The target was a bacterial DinB-like domain-containing protein.

Target sequence: MLKEIQAYLAKLDDLRNQAKALLEGLSPEALDWRPIQAEGELATNSLAVLAVHLAGSQTYWMKEIIGRTPIQRDREAEFAAKGIRLDDLKARLDAAGKIVEEVLSPLSERQMEEERKFRDKAITVRGGILQVIEHVAQHIGHMQLTRQLWLARSKK

Starting minibinder: SRRYSPEERRLLIAFLRALLYEIETYGNDPDSMFQFSSESERQTAIRKIRKLLRQLLEEQEEEEEEQ

Folding the sequences together gives this model.
Amino acid sequence: MLKEIQAYLAKLDDLRNQAKALLEGLSPEALDWRPIQAEGELATNSLAVLAVHLAGSQTYWMKEIIGRTPIQRDREAEFAAKGIRLDDLKARLDAAGKIVEEVLSPLSERQMEEERKFRDKAITVRGGILQVIEHVAQHIGHMQLTRQLWLARSKK
Amino acid sequence: SRRYSPEERRLLIAFLRALLYEIETYGNDPDSMFQFSSESERQTAIRKIRKLLRQLLEEQEEEEEEQ
């Protein structure tokens, strides 16, 4: 395994553990709570939705973009997620992490420079891995704010 | 009277700024936490977020003047 890949896997494992920690100990109500419940396009995402989305997004990048194995991703179902048990949310994050390890572990230096197509743009495999890390870190920030909002509102 | 506590308002302002950045930067990318069926829907969401953010910032300013 390339040392560069070991570093990426360690970072993604750390981020996955942070996501699970943000979910830990929360009631089903807290997991499904949405900070803004306005009608129309301003509906926001719950912690459960963000967790399902993180798992779905990582699986998509690893299998379809980097691994060139087409998948059936239902993004609409990700954003509609509700009533998923805490253990099942953690299991989805762990399943995505297993896919990340399986796809990234065997990559050679040559394969890291290979191009992939994403939205009509060329991106290297290395560039794709960095984009996944950035995306997961950004959504950890969204989850932190969502959790803090829940806690602040629950004090009322 | 007020719908949000000072702590909630501060957090909502930060949250809405993060959402606005997400929508403006990523749009309908597979990584985005938003899914818009059209550019018009995306622009409508942006306008709604900016309106709410403006209202919250005005409320925060009023609160700070009271302190």

Every structure and binding outcome here was computed, not measured.

## Variant 1

After E8R, E22Y, D31I and M33L, predicted affinity dropped sharply. The binder's Arg8 lost glutamate's salt bridges to target Arg153 and Lys156, and its Ile31 lost aspartate's hydrogen bonds to target Ser57 and Trp61. New histidine contacts from binder Tyr22 and Leu33 apparently could not compensate, though no single swap could be blamed.

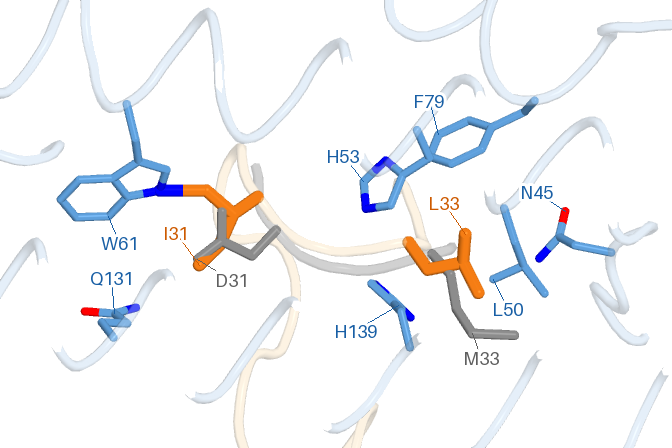
D31I and M33L, old side chains gray and new ones orange, with target residues including Asn45, His53 and Trp61 in blue. These views use one predicted model apiece and draw its polar contacts as dashes; the discussion ignores those that don't recur across predictions.

## Variant 2

F15W destabilized the modelled complex. The binder's Phe15 had rested against target Pro35, Thr44 and Leu149. Tryptophan kept Thr44 but traded the others for Leu145 and a hydrogen bond to Thr146, suggesting that the larger ring fitted this patch less well.

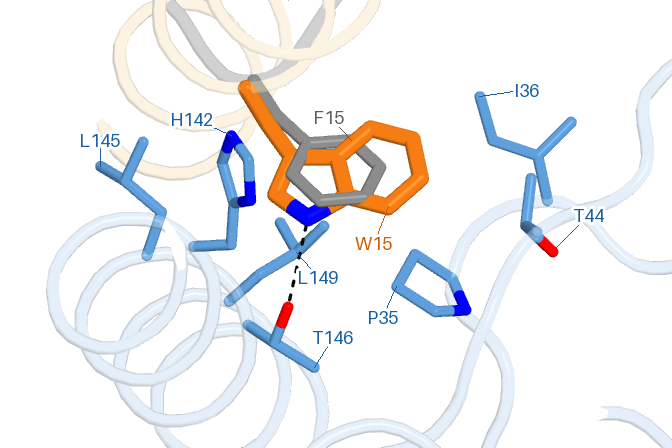
F15W beside target Pro35, Thr44, Leu145, Thr146 and Leu149.

## Variant 3

With Y4M, E8L, S32A and A45G, expected affinity fell steeply. Binder position 8 again lost its salt bridges, and position 32 lost a backbone hydrogen bond to target His53. Positions 4 and 45 had made little contact, although glycine may have loosened the binder's second helix.

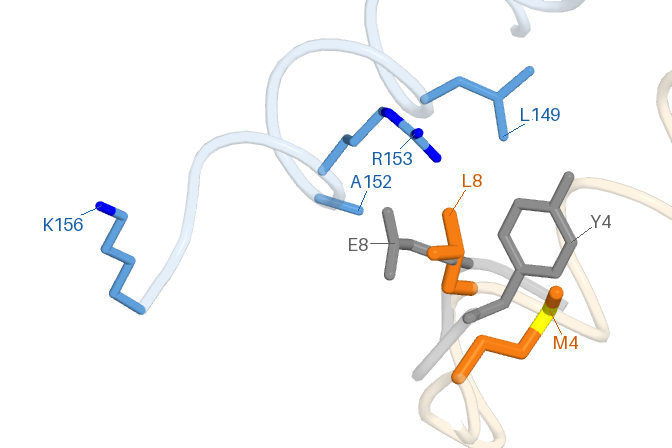
E8L and Y4M near target Leu149, Ala152, Arg153 and Lys156.

## Variant 4

Against the working design, still the starting sequence, E8Y, A18Q, Y26L and E41M kept predicted affinity about level. The binder's Tyr8 formed no salt bridges but still lay along target Arg153 and Lys156. Binder Leu26 lost tyrosine's hydrogen bond to target Gln138. Perhaps in compensation, binder Gln18 met target His142 and Leu145, while binder Met41 removed a like charge beside the target's own Glu41.

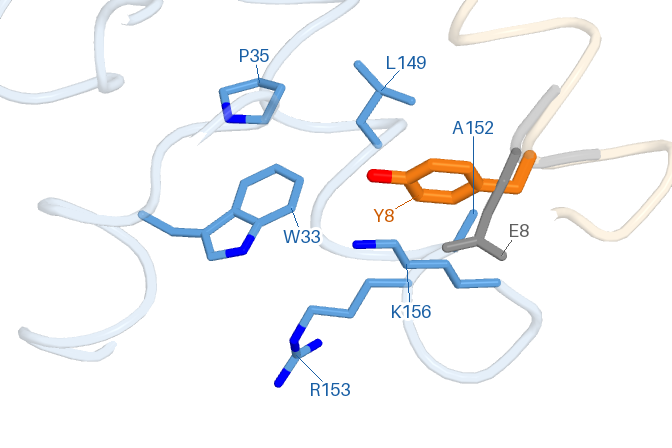
E8Y with target Leu149, Ala152, Arg153 and Lys156.

## Variant 5

After M33Q, predicted affinity improved. The binder's Met33 had sat among target Leu50, His139 and His142. Glutamine, similar in length, stayed there and added side-chain hydrogen bonds to target Asn45 and His142, so an amide probably suited this partly polar pocket better. This became the working design.

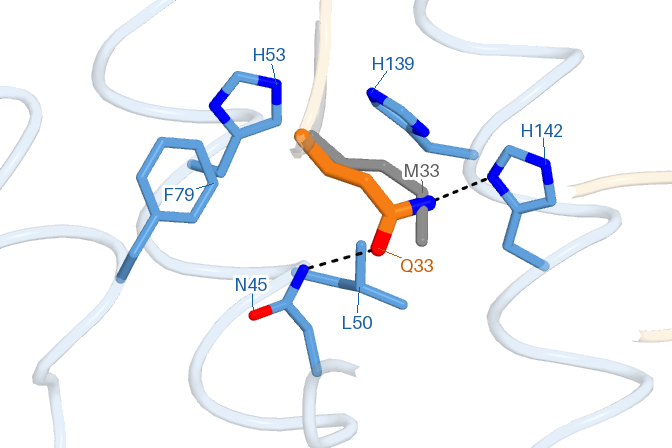
M33Q among target Asn45, Leu50, Phe79, His139 and His142.

## Variant 6

A45K left the modelled complex about as stable as before. The binder's Ala45 had touched target Glu41, and lysine added hydrogen bonds to the backbone of target Glu41 and Ala43. Restraining a flexible side chain may have offset that gain, and the swap was not kept.

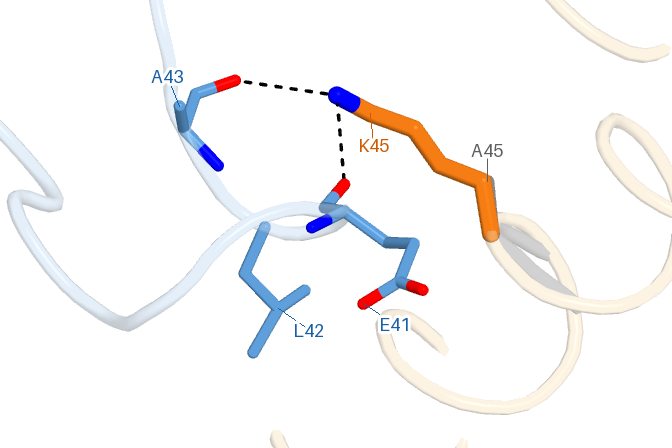
A45K beside target Glu41, Leu42 and Ala43.

## Variant 7

For the D29F variant, computed affinity rose. The binder's Asp29 had only grazed target Arg75, whereas phenylalanine settled against target Gln138 and His139. Nearby, binder Pro30 lost its backbone hydrogen bonds to target Arg73 and Arg75, and binder Asp31 gained salt bridges to both. Either the ring's packing or the rearranged loop could have helped. The swap was carried forward.

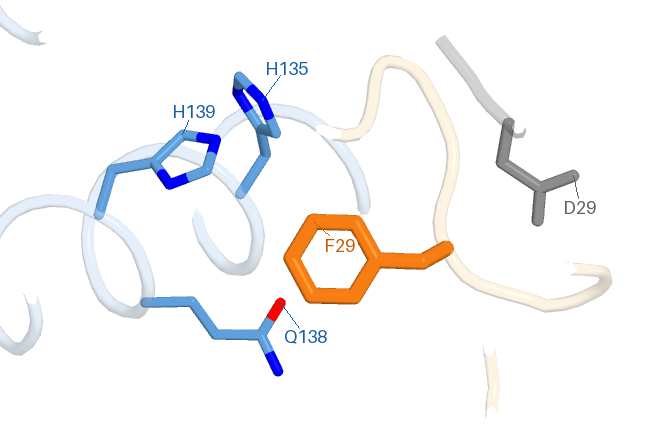
D29F near target His135, Gln138 and His139, with the old binder laid onto the new pose.

## Variant 8

Relative to the working design, R2N, R3H, E7Y and L12I greatly lowered predicted affinity. Binder position 3 lost its backbone hydrogen bond to target Lys156, and position 7 its salt bridge to target Lys155. Binder Ile12 still met target Leu149 and position 2 stayed free, making the polar losses plausible but unproven causes.

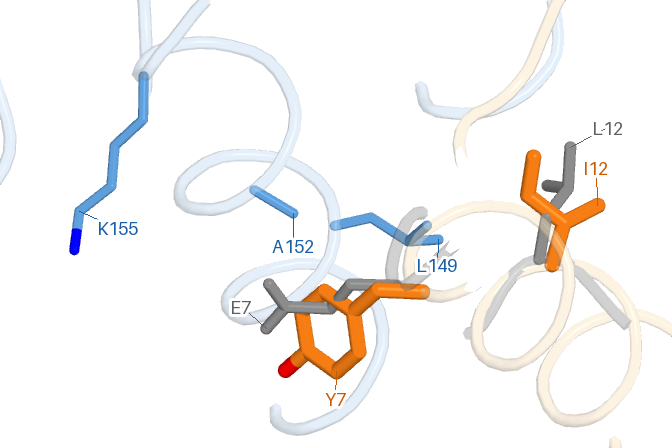
L12I and E7Y with target Leu149, Ala152 and Lys155.

## Variant 9

After D31E, expected affinity was essentially unchanged. The binder's Glu31 preserved the backbone hydrogen bonds to target His53 and His135 and the salt bridge to Arg73. Its longer side chain hydrogen-bonded to target Trp61 instead of Ser57 and gave up the Arg75 bridge. This apparently even trade was not adopted here.

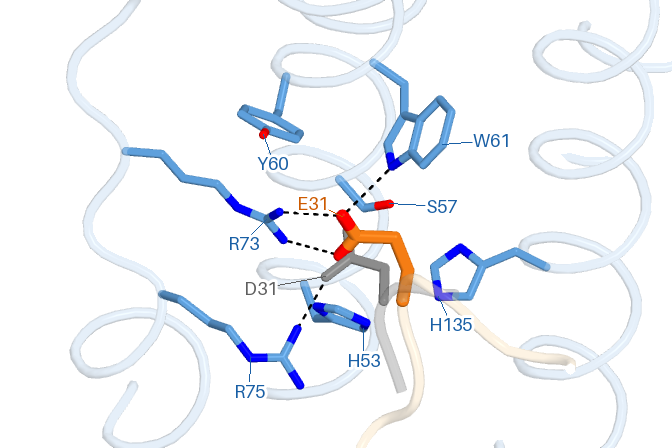
D31E among target His53, Ser57, Trp61, Arg73, Arg75 and His135.

## Variant 10

K48A strongly destabilized the modelled complex. The binder's Lys48 had formed a salt bridge with target Glu41, while alanine made no lasting contact. Binder Glu8 and Phe29 also lost contacts, suggesting that this charge pair helped seat the whole binder.

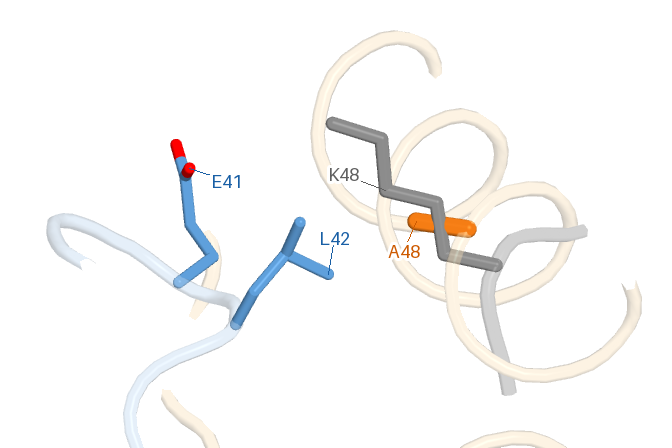
K48A beside target Glu41 and Leu42.

## Variant 11

With L11F, L16M, E22L and F29Y, predicted affinity fell far below that of the working design. Binder Leu11 had nestled against target Gln148 and Leu149, Leu16 against target Ile36, and Phe29 against target Gln138 and His139. The variant could not be placed reliably, so there were no new contacts to explain the loss.

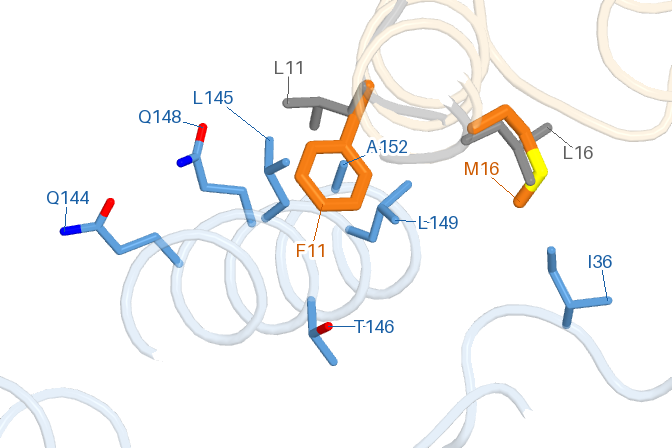
L11F and L16M near target Ile36, Gln148 and Leu149, with the variant laid onto the earlier pose.

## Variant 12

Against the same baseline, R2F, L11I, Q33D and Q35T lowered computed affinity sharply. The binder's shorter Asp33 hydrogen-bonded to target His139 and His142 but no longer reached Asn45 or Phe79. That seemed the likeliest cost, since binder Ile11 kept its partners, Thr35 hydrogen-bonded to target Arg75, and Phe2 stayed outside the interface.

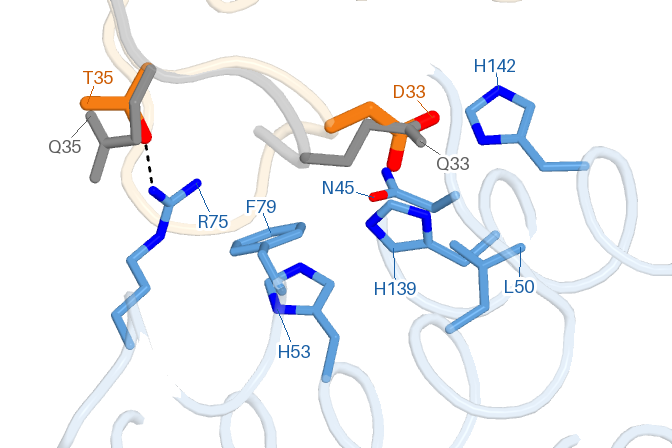
Q33D and Q35T among target Asn45, Arg75, Phe79, His139 and His142.

## Variant 13

After F15Y, G27D, F29H and D31E, predicted affinity improved. The binder's Tyr15 retained phenylalanine's partners, and its Glu31 again hydrogen-bonded to target Trp61. Binder Asp27 had no stable contact, and His29 merely brushed target Gln138. These contacts did not explain the gain, especially as D31E alone had been neutral. All four swaps entered the working design.

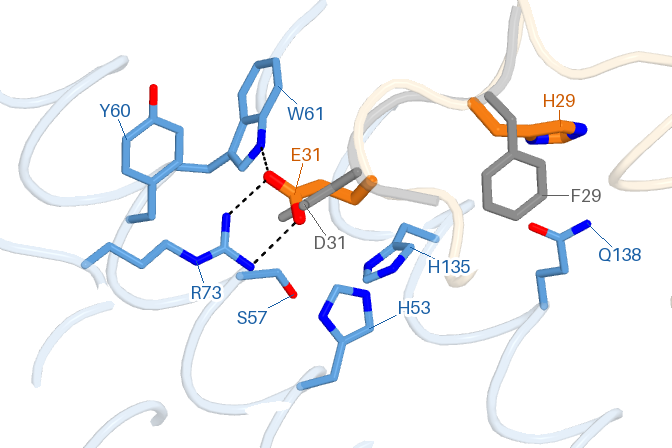
D31E and F29H with target His53, Trp61, Arg73, His135 and Gln138.

## Variant 14

F34D severely destabilized the predicted complex. The binder's Phe34 had hardly touched the target, while aspartate engaged target Arg75 and formed a salt bridge with Arg119. However, binder Glu31 lost its backbone hydrogen bonds to target His53 and His135. Phenylalanine may therefore have served to hold the loop in shape.

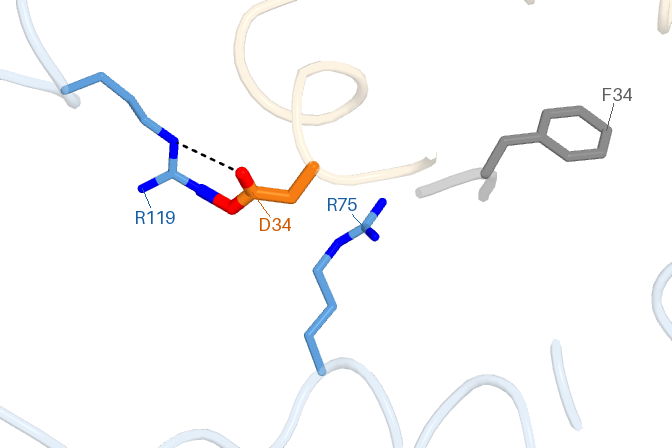
F34D near target Arg75 and Arg119, with the old binder laid onto the new pose.

## Variant 15

For the L19I variant, expected affinity stayed about level. Both side chains only skimmed target Thr44 and His142, so the change in branching probably had little to disturb. The binder kept Leu19.

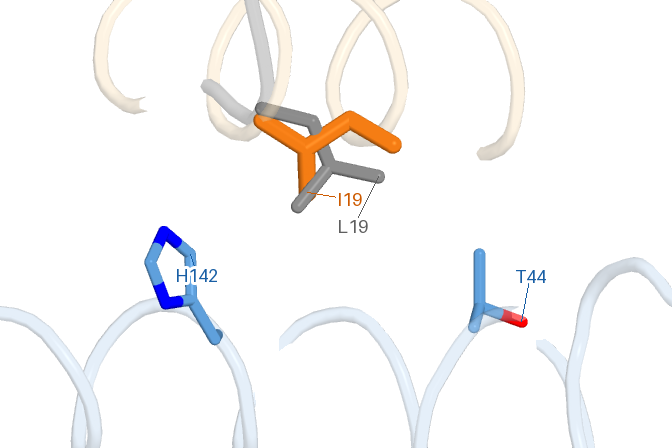
L19I beside target Thr44 and His142.

## Variant 16

Compared with the working design, E7R, L12M, L16I and L52I held predicted affinity near baseline. Binder position 7 lost its salt bridge to target Lys155, and positions 12 and 16 drew away from target Ile36, which binder Ile52 now grazed. A new hydrogen bond from binder Glu31 to target Ser57 may have compensated. These swaps were not kept.

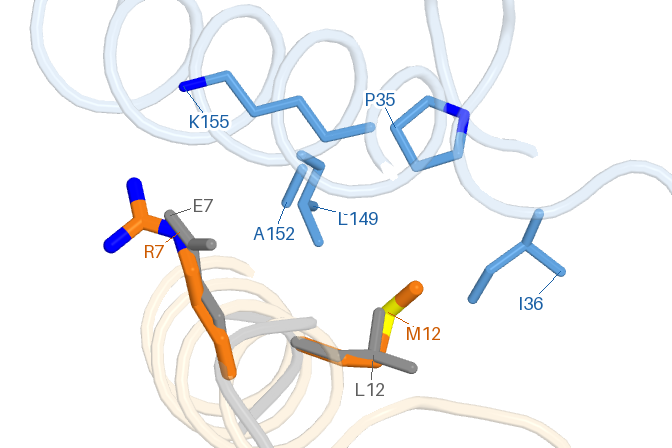
L12M and E7R with target Ile36, Leu149, Ala152 and Lys155.

## What the predictions favored

Variant 13 was the best design, predicted to bind far better than the start through F15Y, G27D, D29H, D31E and M33Q taken together.

Final sequence: SRRYSPEERRLLIAYLRALLYEIETYDNHPESQFQFSSESERQTAIRKIRKLLRQLLEEQEEEEEEQ

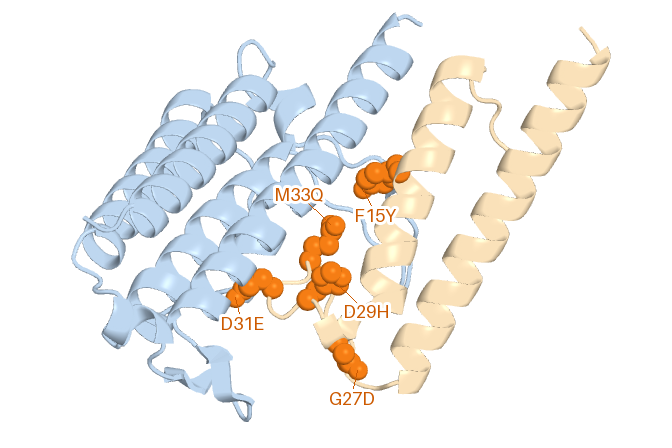
The final complex, target pale blue and binder pale orange, with side chains that differ from the start as orange spheres.

In the binder's loop, the predictions favored aspartate or glutamate at 31, paired with target Arg73 and bonded through the backbone to target His53 and His135. At 33 they favored glutamine, able to reach target Asn45 and His142. Position 29 did better with phenylalanine than aspartate, and accepted histidine alongside other swaps.

Along the binder's first helix, the favored designs covered target Pro35, Ile36 and Leu149 with leucines at 11, 12 and 16 and phenylalanine or tyrosine at 15. They kept glutamate at 8, near target Arg153, although its salt bridges appeared dispensable. On the second helix, they relied on Lys48 opposite target Glu41.

The clearest things to avoid were tryptophan at 15, aspartate at 34 and alanine at 48, each of which lowered predicted affinity on its own.